# Nanobody substitutions against a DUF1871 domain-containing protein

The target is a DUF1871 domain-containing protein from Planococcaceae: MGINEMNLRAGKVMEEWDPFSIGGDKYSEQITGVLAQLQLLNDPSSLAKNIQSIYQIAYGVWIPLEKCVAVSYKLLALKFEAKSII

The starting nanobody, numbered sequentially like the target: QVQLQESGGGLVQAGGSLKLSCTASGLTLSTSGVGWFRQIARKKREFVASIIGRPGVTNYLDSVKGRFIISRDDAKNTLYLQMNSLKPEDTAVYYCAAQRGAGGLTDEEEYDYWGQGTQVTVSS

Modelled complex:
């Protein structure tokens, strides 16, 4: 899987995540930030803490870390697929 | 220690209006997912409206869109529901609810704190 396809699929995962049930189209700015962090981070705990912070800055609320960890594993699985093709 | 107190329910004619209030203590509403649910007699409790974040993203049950307006006064730590064009079908006990950890706003199981409810009765 190429890097462009990984980014598209990761973006789709984040749109479908919709942690507040307000529709995935409400999070475009946050999703852009999450995908940028996904490029830099390989550790699920670190990625999850960054996801939690991105949504807290945008919405002023704290998503429980375990929900952020669950989606982090899904994103990193896509990143691992992309790296293993090289 | 978290308490939610509803007020503003009552009896109103169809087509009329009511404004519900929910005052919170022990929890800051502006940093929580908060909303209104209602219990229609002999039915499951259903989502009505929610607000989350700053400046506040709102969501509504389809059947109340355009008639009900959720709002929040952060200085008073108070949640409101302005109910207009009321119908007999809106007759219910209305509950204020709040989340400890932010989650899906339409799912009652995501809400940790609940008021005791206020009765709204809409006569035909």
């Amino acid at each position: 899987m190429g890097i462009n396809e990984m980014n598209l699929r990761a973006g789709k995962v984040m749109e479908e995540w919709d942690p507040f049930s307000i529709g995935g189209d409400k999070y475009s700015e946050q999703i852009t930030g999450v995908l940028a962090q996904l490029q830099l981070l390989n550790d699920p705990s670190s990625l999850a803490k960054n996801i939690q912070s991105i949504y807290q800055i945008a919405y002023g609320v704290w998503i429980p870390l375990e929900k952020c960890v669950a989606v982090s594993y899904k994103l990193l699985a896509l990143k691992f697929e992309a790296k293993s093709i090289i | 220690q978290v308490q939610l107190q509803e007020s503003g329910g009552g009896l109103v004619q169809a087509g009329g209006s009511l404004k519900l209030s929910c005052t919170a203590s022990g929890l800051t509403l502006s940093t929580s997912g908060v909303g209104w649910f209602r219990q229609i007699a002999r039915k499951k409790r259903e989502f009505v409206a929610s607000i989350i974040g700053r400046p506040g993203v709102t969501n509504y049950l389809d059947s109340v869109k355009g008639r009900f307006i959720i709002s929040r006064d952060d200085a008073k730590n108070t949640l409101y529901l302005q109910m207009n064009s009321l119908k007999p079908e809106d007759t219910a006990v209305y509950y204020c609810a709040a989340q400890r950890g932010a989650g899906g706003l339409t799912d009652e199981e995501e809400y940790d704190y609940w008021g005791q409810g206020t009765q709204v009765t809409v006569s035909s």

All structures and binding effects described here are computed, and none has been measured.

## T31R

The binder's T31, in CDR1, only grazes the target's loop residues G60 and V61. What does a long, positively charged arginine do here?

Predicted binding is essentially unchanged, and the starting design remains the baseline. R31 stays just as marginal to those residues, so its extra reach seems to find no useful partner.

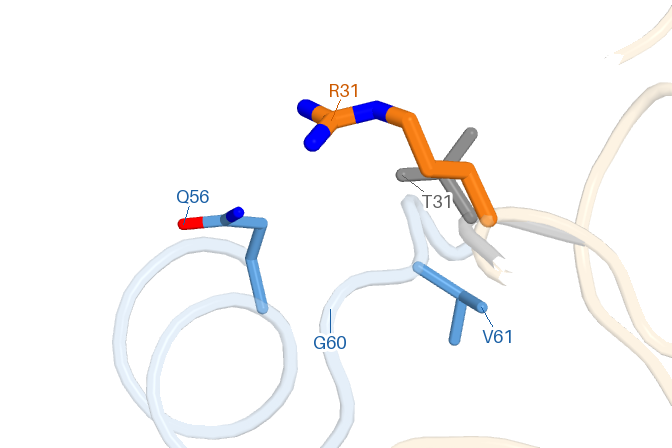
T31R beside target Q56, G60 and V61, with the old side chain in gray, the new one in orange and target residues in blue. Only one of the repeated predictions is pictured each time, with dashes for its possible hydrogen bonds; a bond that most other predictions lack is treated as absent in the text.

## I52L + N59R

In the binder's CDR2, I52 rests against target F20 and V61, while N59 hydrogen-bonds to the backbone of target S21. How do leucine and arginine compare?

The pair is predicted to strengthen binding and becomes the baseline. L52 keeps both hydrophobic contacts and also reaches the target's Y59, in a helix, while R59 preserves the bond to S21. Leucine's different branching may suit this aromatic patch, but the round cannot assign credit to either substitution.

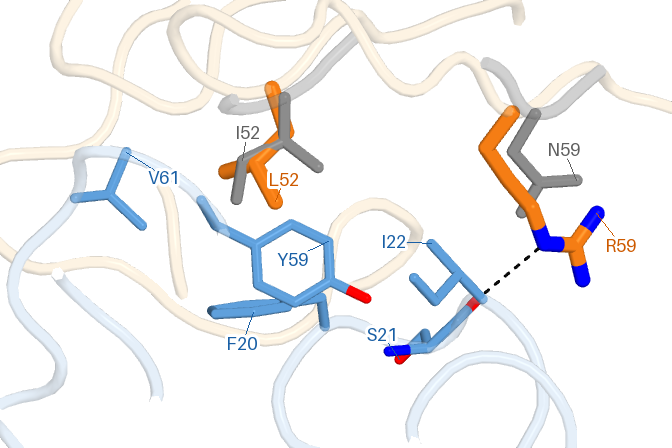
I52L + N59R with target F20, S21, I22, Y59 and V61.

## S32R

The binder's S32, in CDR1, makes only glancing contact with target V61. Does arginine change anything?

S32R is expected to enhance affinity and is carried forward. R32 remains at the fringe of V61, so the contacts do not explain the gain.

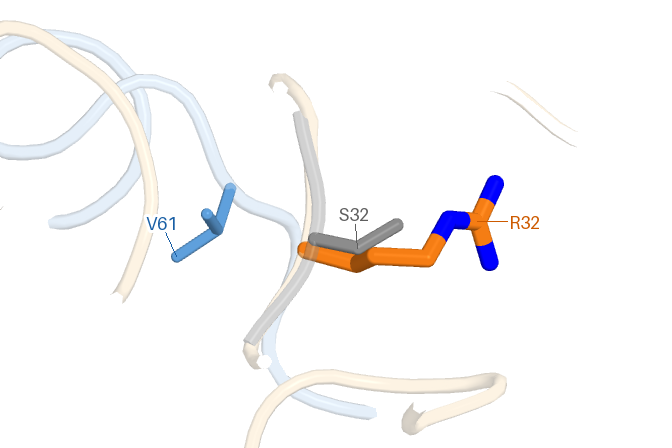
S32R next to target V61.

## L105Q

In CDR3, the binder's L105 lies against target F20, and their backbones share a hydrogen bond. What happens with a polar glutamine?

The variant is far inferior by the score, so leucine stays. Q105 retains the backbone bond but loses the side-chain contact with F20. Elsewhere, the binder's R59 gains contact with target I22, while L52 loses target Y59. An amide is probably a poor replacement for a hydrocarbon beside the F20 ring.

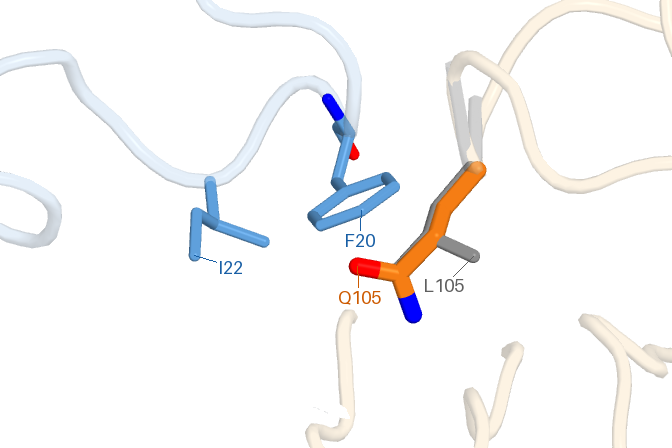
L105Q with target F20 and I22.

## G104S

The binder's G104, also in CDR3, forms a backbone-to-backbone hydrogen bond with target P19. How does adding a small hydroxyl side chain play out?

This substitution is predicted to boost binding, and it joins the baseline. S104 keeps the bond to P19 and adds one to target S21. Serine appears small enough to fit against this loop while supplying a polar partner that glycine lacks.

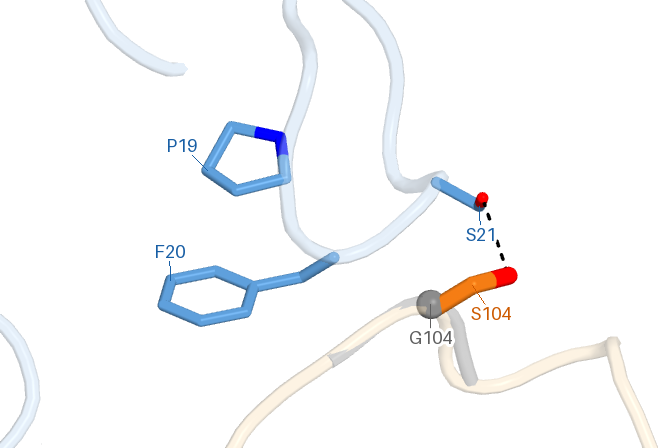
G104S with target P19, F20 and S21.

## G103I + S104F

The binder's G103 sits lightly against target P19, F20 and K67, and S104 hydrogen-bonds to P19 and S21. What follows when both become large and hydrophobic?

Binding is predicted to weaken sharply, and neither substitution is kept. The complex cannot be modelled reliably, leaving the new contacts unknown. Crowding of CDR3 and loss of the serine hydroxyl are both plausible causes, and this round does not separate them.

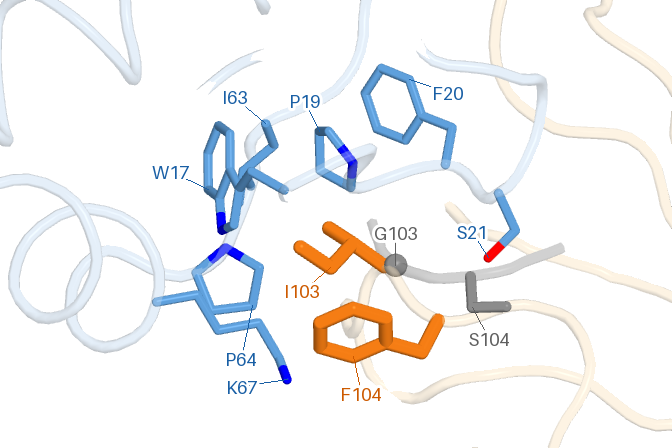
G103I + S104F with target W17, P19, F20, S21, I63, P64 and K67.

## A102I

The binder's A102, in CDR3, nestles among target F20, V61 and I63, with a backbone-to-backbone hydrogen bond to W62. How does the larger isoleucine fare in this hydrophobic setting?

It is expected to reduce affinity, so the baseline keeps alanine. I102 touches F20, V61 and W62 and makes a backbone hydrogen bond to target K67, but the I63 contact and the bond to W62 disappear. The added bulk probably shifts CDR3 out of its close fit.

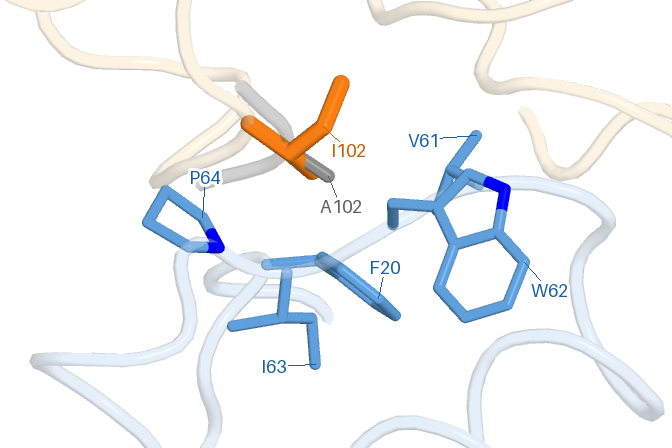
A102I with target F20, V61, W62, I63 and P64.

## A102L

Leucine branches one carbon farther from the backbone than isoleucine. What does it do in place of the binder's A102, amid target F20, V61, W62 and I63?

A102L is predicted to diminish binding greatly and is set aside. No dependable binding arrangement emerges. Both isomers trail alanine, which suggests that space is limiting, although the contacts cannot show why leucine fares worse.

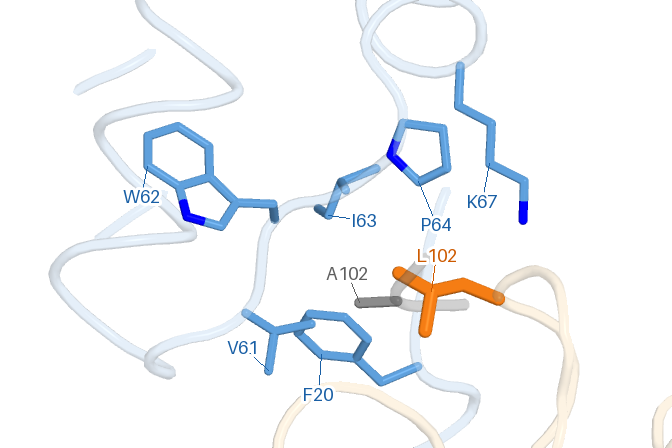
A102L with target F20, V61, W62, I63, P64 and K67.

## T31H + G101Y

The binder's T31 skims target G60 and V61, while G101, in CDR3, skims W62 and P64. What comes of placing rings at both positions?

The combination is inferior by the score and is dropped. H31 remains peripheral and Y101 settles against target P64, but the binder's A102 loses contact with target I63. Tyrosine may be disturbing its neighbour, though its effect is not isolated from that of histidine.

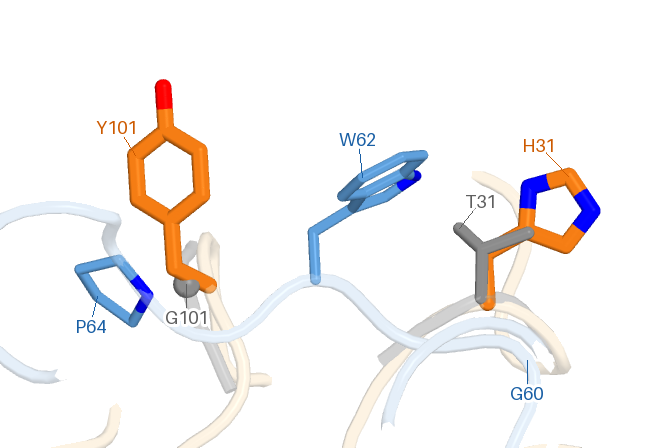
T31H + G101Y with target G60, W62 and P64.

## A102W

The binder's A102 contacts target F20, V61 and I63 and bonds to the W62 backbone. How does tryptophan's broad aromatic surface serve here?

A large loss of affinity is expected, and the baseline stands. The model cannot place the nanobody with confidence. The indole ring probably needs much more room than a site suited to a methyl group offers.

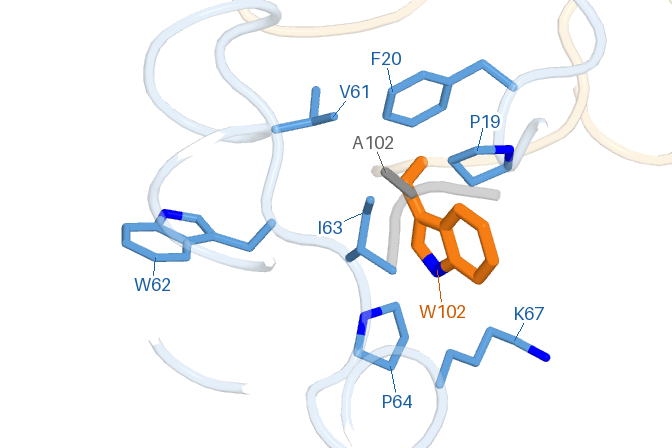
A102W with target P19, F20, V61, W62, I63, P64 and K67.

## S30Y + A102M

The binder's S30, in CDR1, is just within reach of target G60, and A102 sits against F20, V61 and I63. What is the effect of tyrosine at the first position and flexible methionine at the second?

Together they are predicted to weaken binding severely, so both are discarded. The modelled complex is too uncertain for its contacts to be read. Methionine fits the pattern of excess bulk at position 102, but Y30 could also contribute.

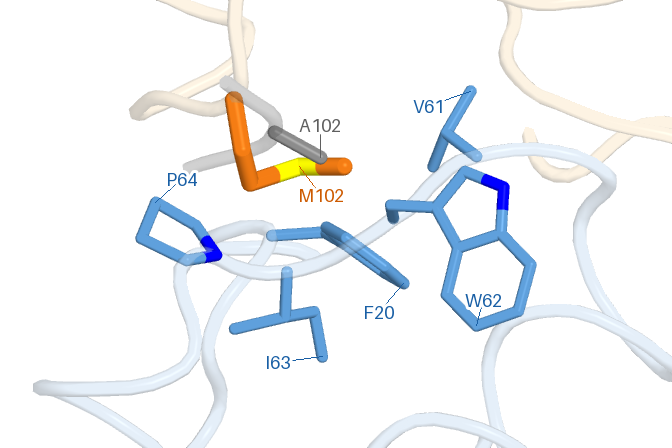
A102M with target F20, V61, W62, I63 and P64.

## R54Y + G103M

The binder's R54, in CDR2, shares a backbone-to-backbone hydrogen bond with target Y59, while G103 brushes target P19, F20 and K67. How does the design respond to tyrosine and methionine?

It is far inferior by the score, and the baseline is unchanged. Y54 preserves the backbone bond and M103 presses against target P64 and K67, but the binder's A102 loses target I63. A side chain at 103 may displace CDR3, though removing the arginine could matter too.

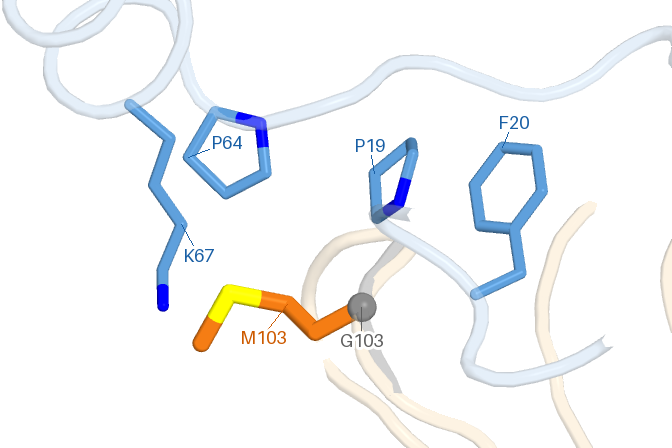
G103M with target P19, F20, P64 and K67.

## R59M

The binder's R59 hydrogen-bonds to the backbone of target S21. What if an uncharged methionine takes its place?

Expected affinity stays about level, and arginine is retained. M59 gives up the hydrogen bond and lies against target I22 instead. The hydrophobic contact may offset the lost polar one, suggesting that this position accepts either chemistry.

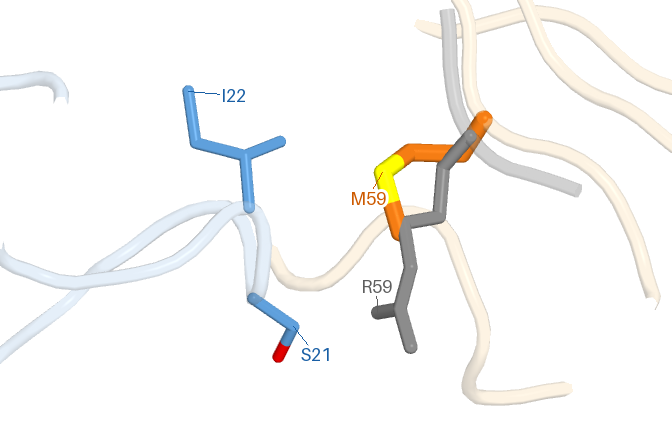
R59M with target S21 and I22.

## L52Y

The binder's L52 fits against target F20, Y59 and V61. With aromatic residues already nearby, how does tyrosine perform?

Predicted binding is greatly diminished, so L52 stays. The variant yields no trustworthy complex. Isoleucine and leucine both fit here, so tyrosine's longer, rigid, hydroxyl-tipped side chain may be too large or too polar for the space.

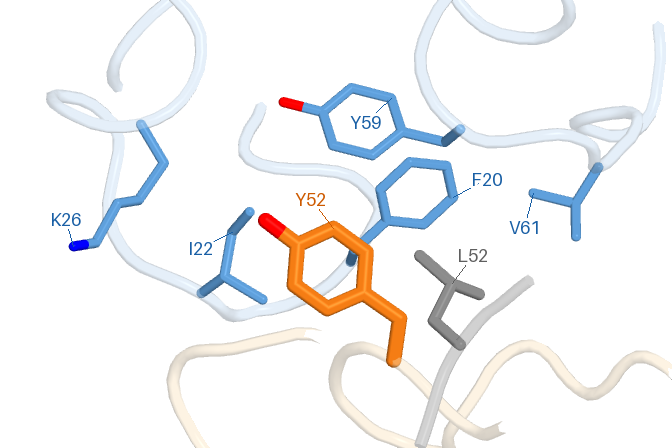
L52Y with target F20, I22, K26, Y59 and V61.

## L105R

In the current baseline, the binder's L105 bonds to the backbone of target F20, though its side chain no longer registers as a close contact. What does arginine do here?

L105R is expected to reduce affinity drastically and is not adopted. How this variant would sit on the target is uncertain. Together with glutamine, it suggests that the position prefers a nonpolar side chain, perhaps to shield F20 or to support the shape of CDR3.

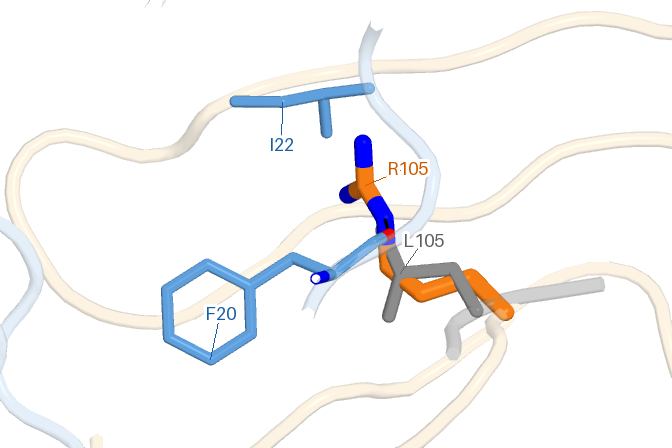
L105R with target F20 and I22.

## R54S + A102M

The binder's R54 bonds to the backbone of target Y59, and A102 lies among target F20, V61 and I63. What results from shortening the first and lengthening the second?

The pair is predicted to weaken binding markedly and is left behind. Again, the model offers no reliable placement. Both variants containing M102 fare poorly, which casts suspicion on methionine, but it is never tested alone.

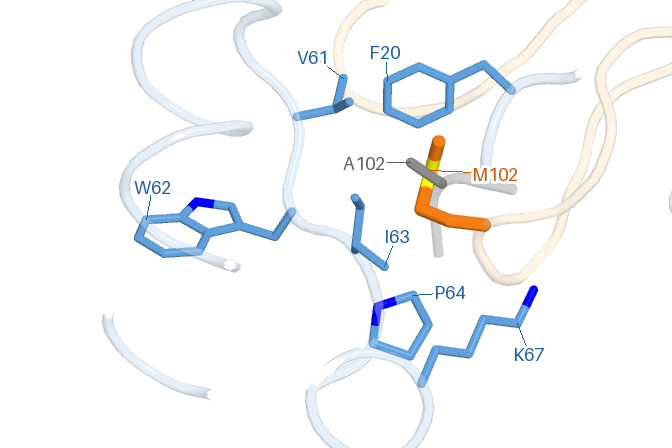
A102M with target F20, V61, W62, I63, P64 and K67.

## G103K

The binder's G103 makes faint contact with target P19, F20 and the helix residue K67. How does lysine alone affect the design?

The score rates it far inferior, and glycine remains. K103 leans on target P64 and K67, while the binder's A102 loses target I63, as it does in the variant with M103. Bulk is the likely common problem, and a positive charge beside K67 may add repulsion.

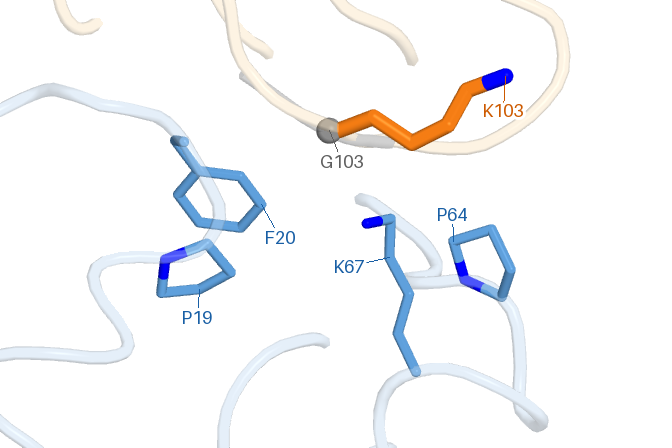
G103K with target P19, F20, P64 and K67.

## G103Y

What happens when tyrosine replaces the binder's G103, at the edge of target P19, F20 and K67?

G103Y is predicted to diminish binding, though less than lysine does, and is not kept. Y103 hydrogen-bonds to target W17 and lies against W17, P19, I63 and K67. However, the binder's A102 loses target I63, and S104 loses its bond to target S21. The new contacts seem to compensate only partly for disturbing the neighbours.

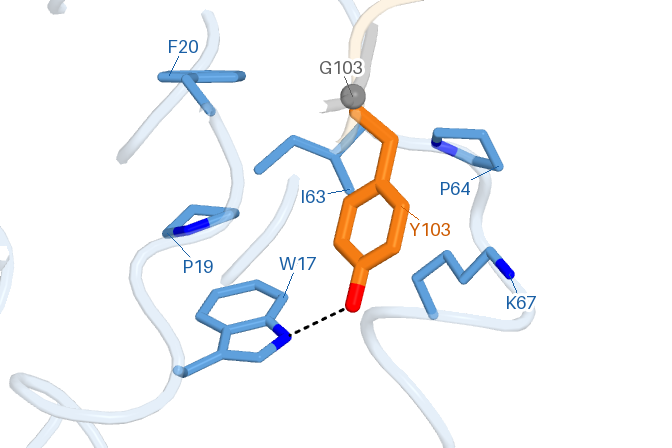
G103Y with target W17, P19, F20, I63, P64 and K67.

## S32R + I52L + N59R + G104S

The best design overall carries these four substitutions. It is far superior to the start by the score, and its interface is modelled with confidence.

Its sequence is: QVQLQESGGGLVQAGGSLKLSCTASGLTLSTRGVGWFRQIARKKREFVASILGRPGVTRYLDSVKGRFIISRDDAKNTLYLQMNSLKPEDTAVYYCAAQRGAGSLTDEEEYDYWGQGTQVTVSS

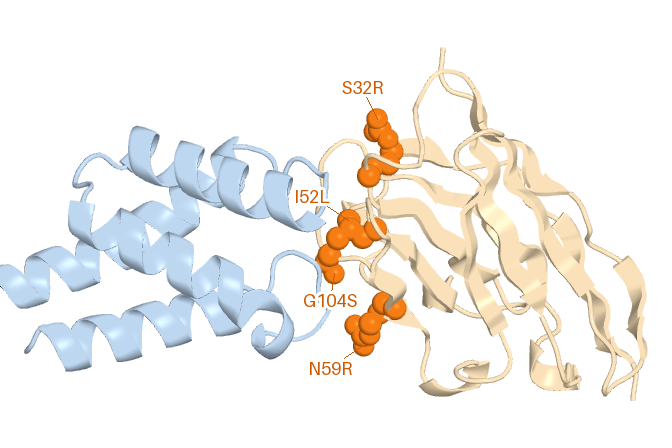
The whole final complex, with the target in pale blue, the binder in pale orange and the side chains that differ from the start as orange spheres.

## What this target wants from a binder

The predictions favor a close fit to the target's P19–I22 and G60–P64 loops, carried by CDR2 and CDR3. In CDR3, they favor alanine at 102, against target F20, V61 and I63 and bonded to the W62 backbone. It is best followed by glycine at 103, a small hydrogen-bonding serine at 104 for target P19 and S21, and a nonpolar leucine at 105 beside target F20. The binder's E110 forms a salt bridge with target K67, although no round tests it.

In CDR2, the predictions favor a medium-sized aliphatic residue at 52, facing target F20, Y59 and V61. The binder's R54 bonds to the backbone of target Y59, and the untested V57 covers target I22 and Y59. Binder position 59 accepts either arginine for target S21 or methionine for I22. In CDR1, arginine is favored at 32 for reasons the contacts leave open.

The predictions argue against larger side chains at 102 and 103, tyrosine at 52, and polar or charged residues at 105. New contacts around CDR3 do not pay off in any variant that also loses the contact between the binder's A102 and the target's I63.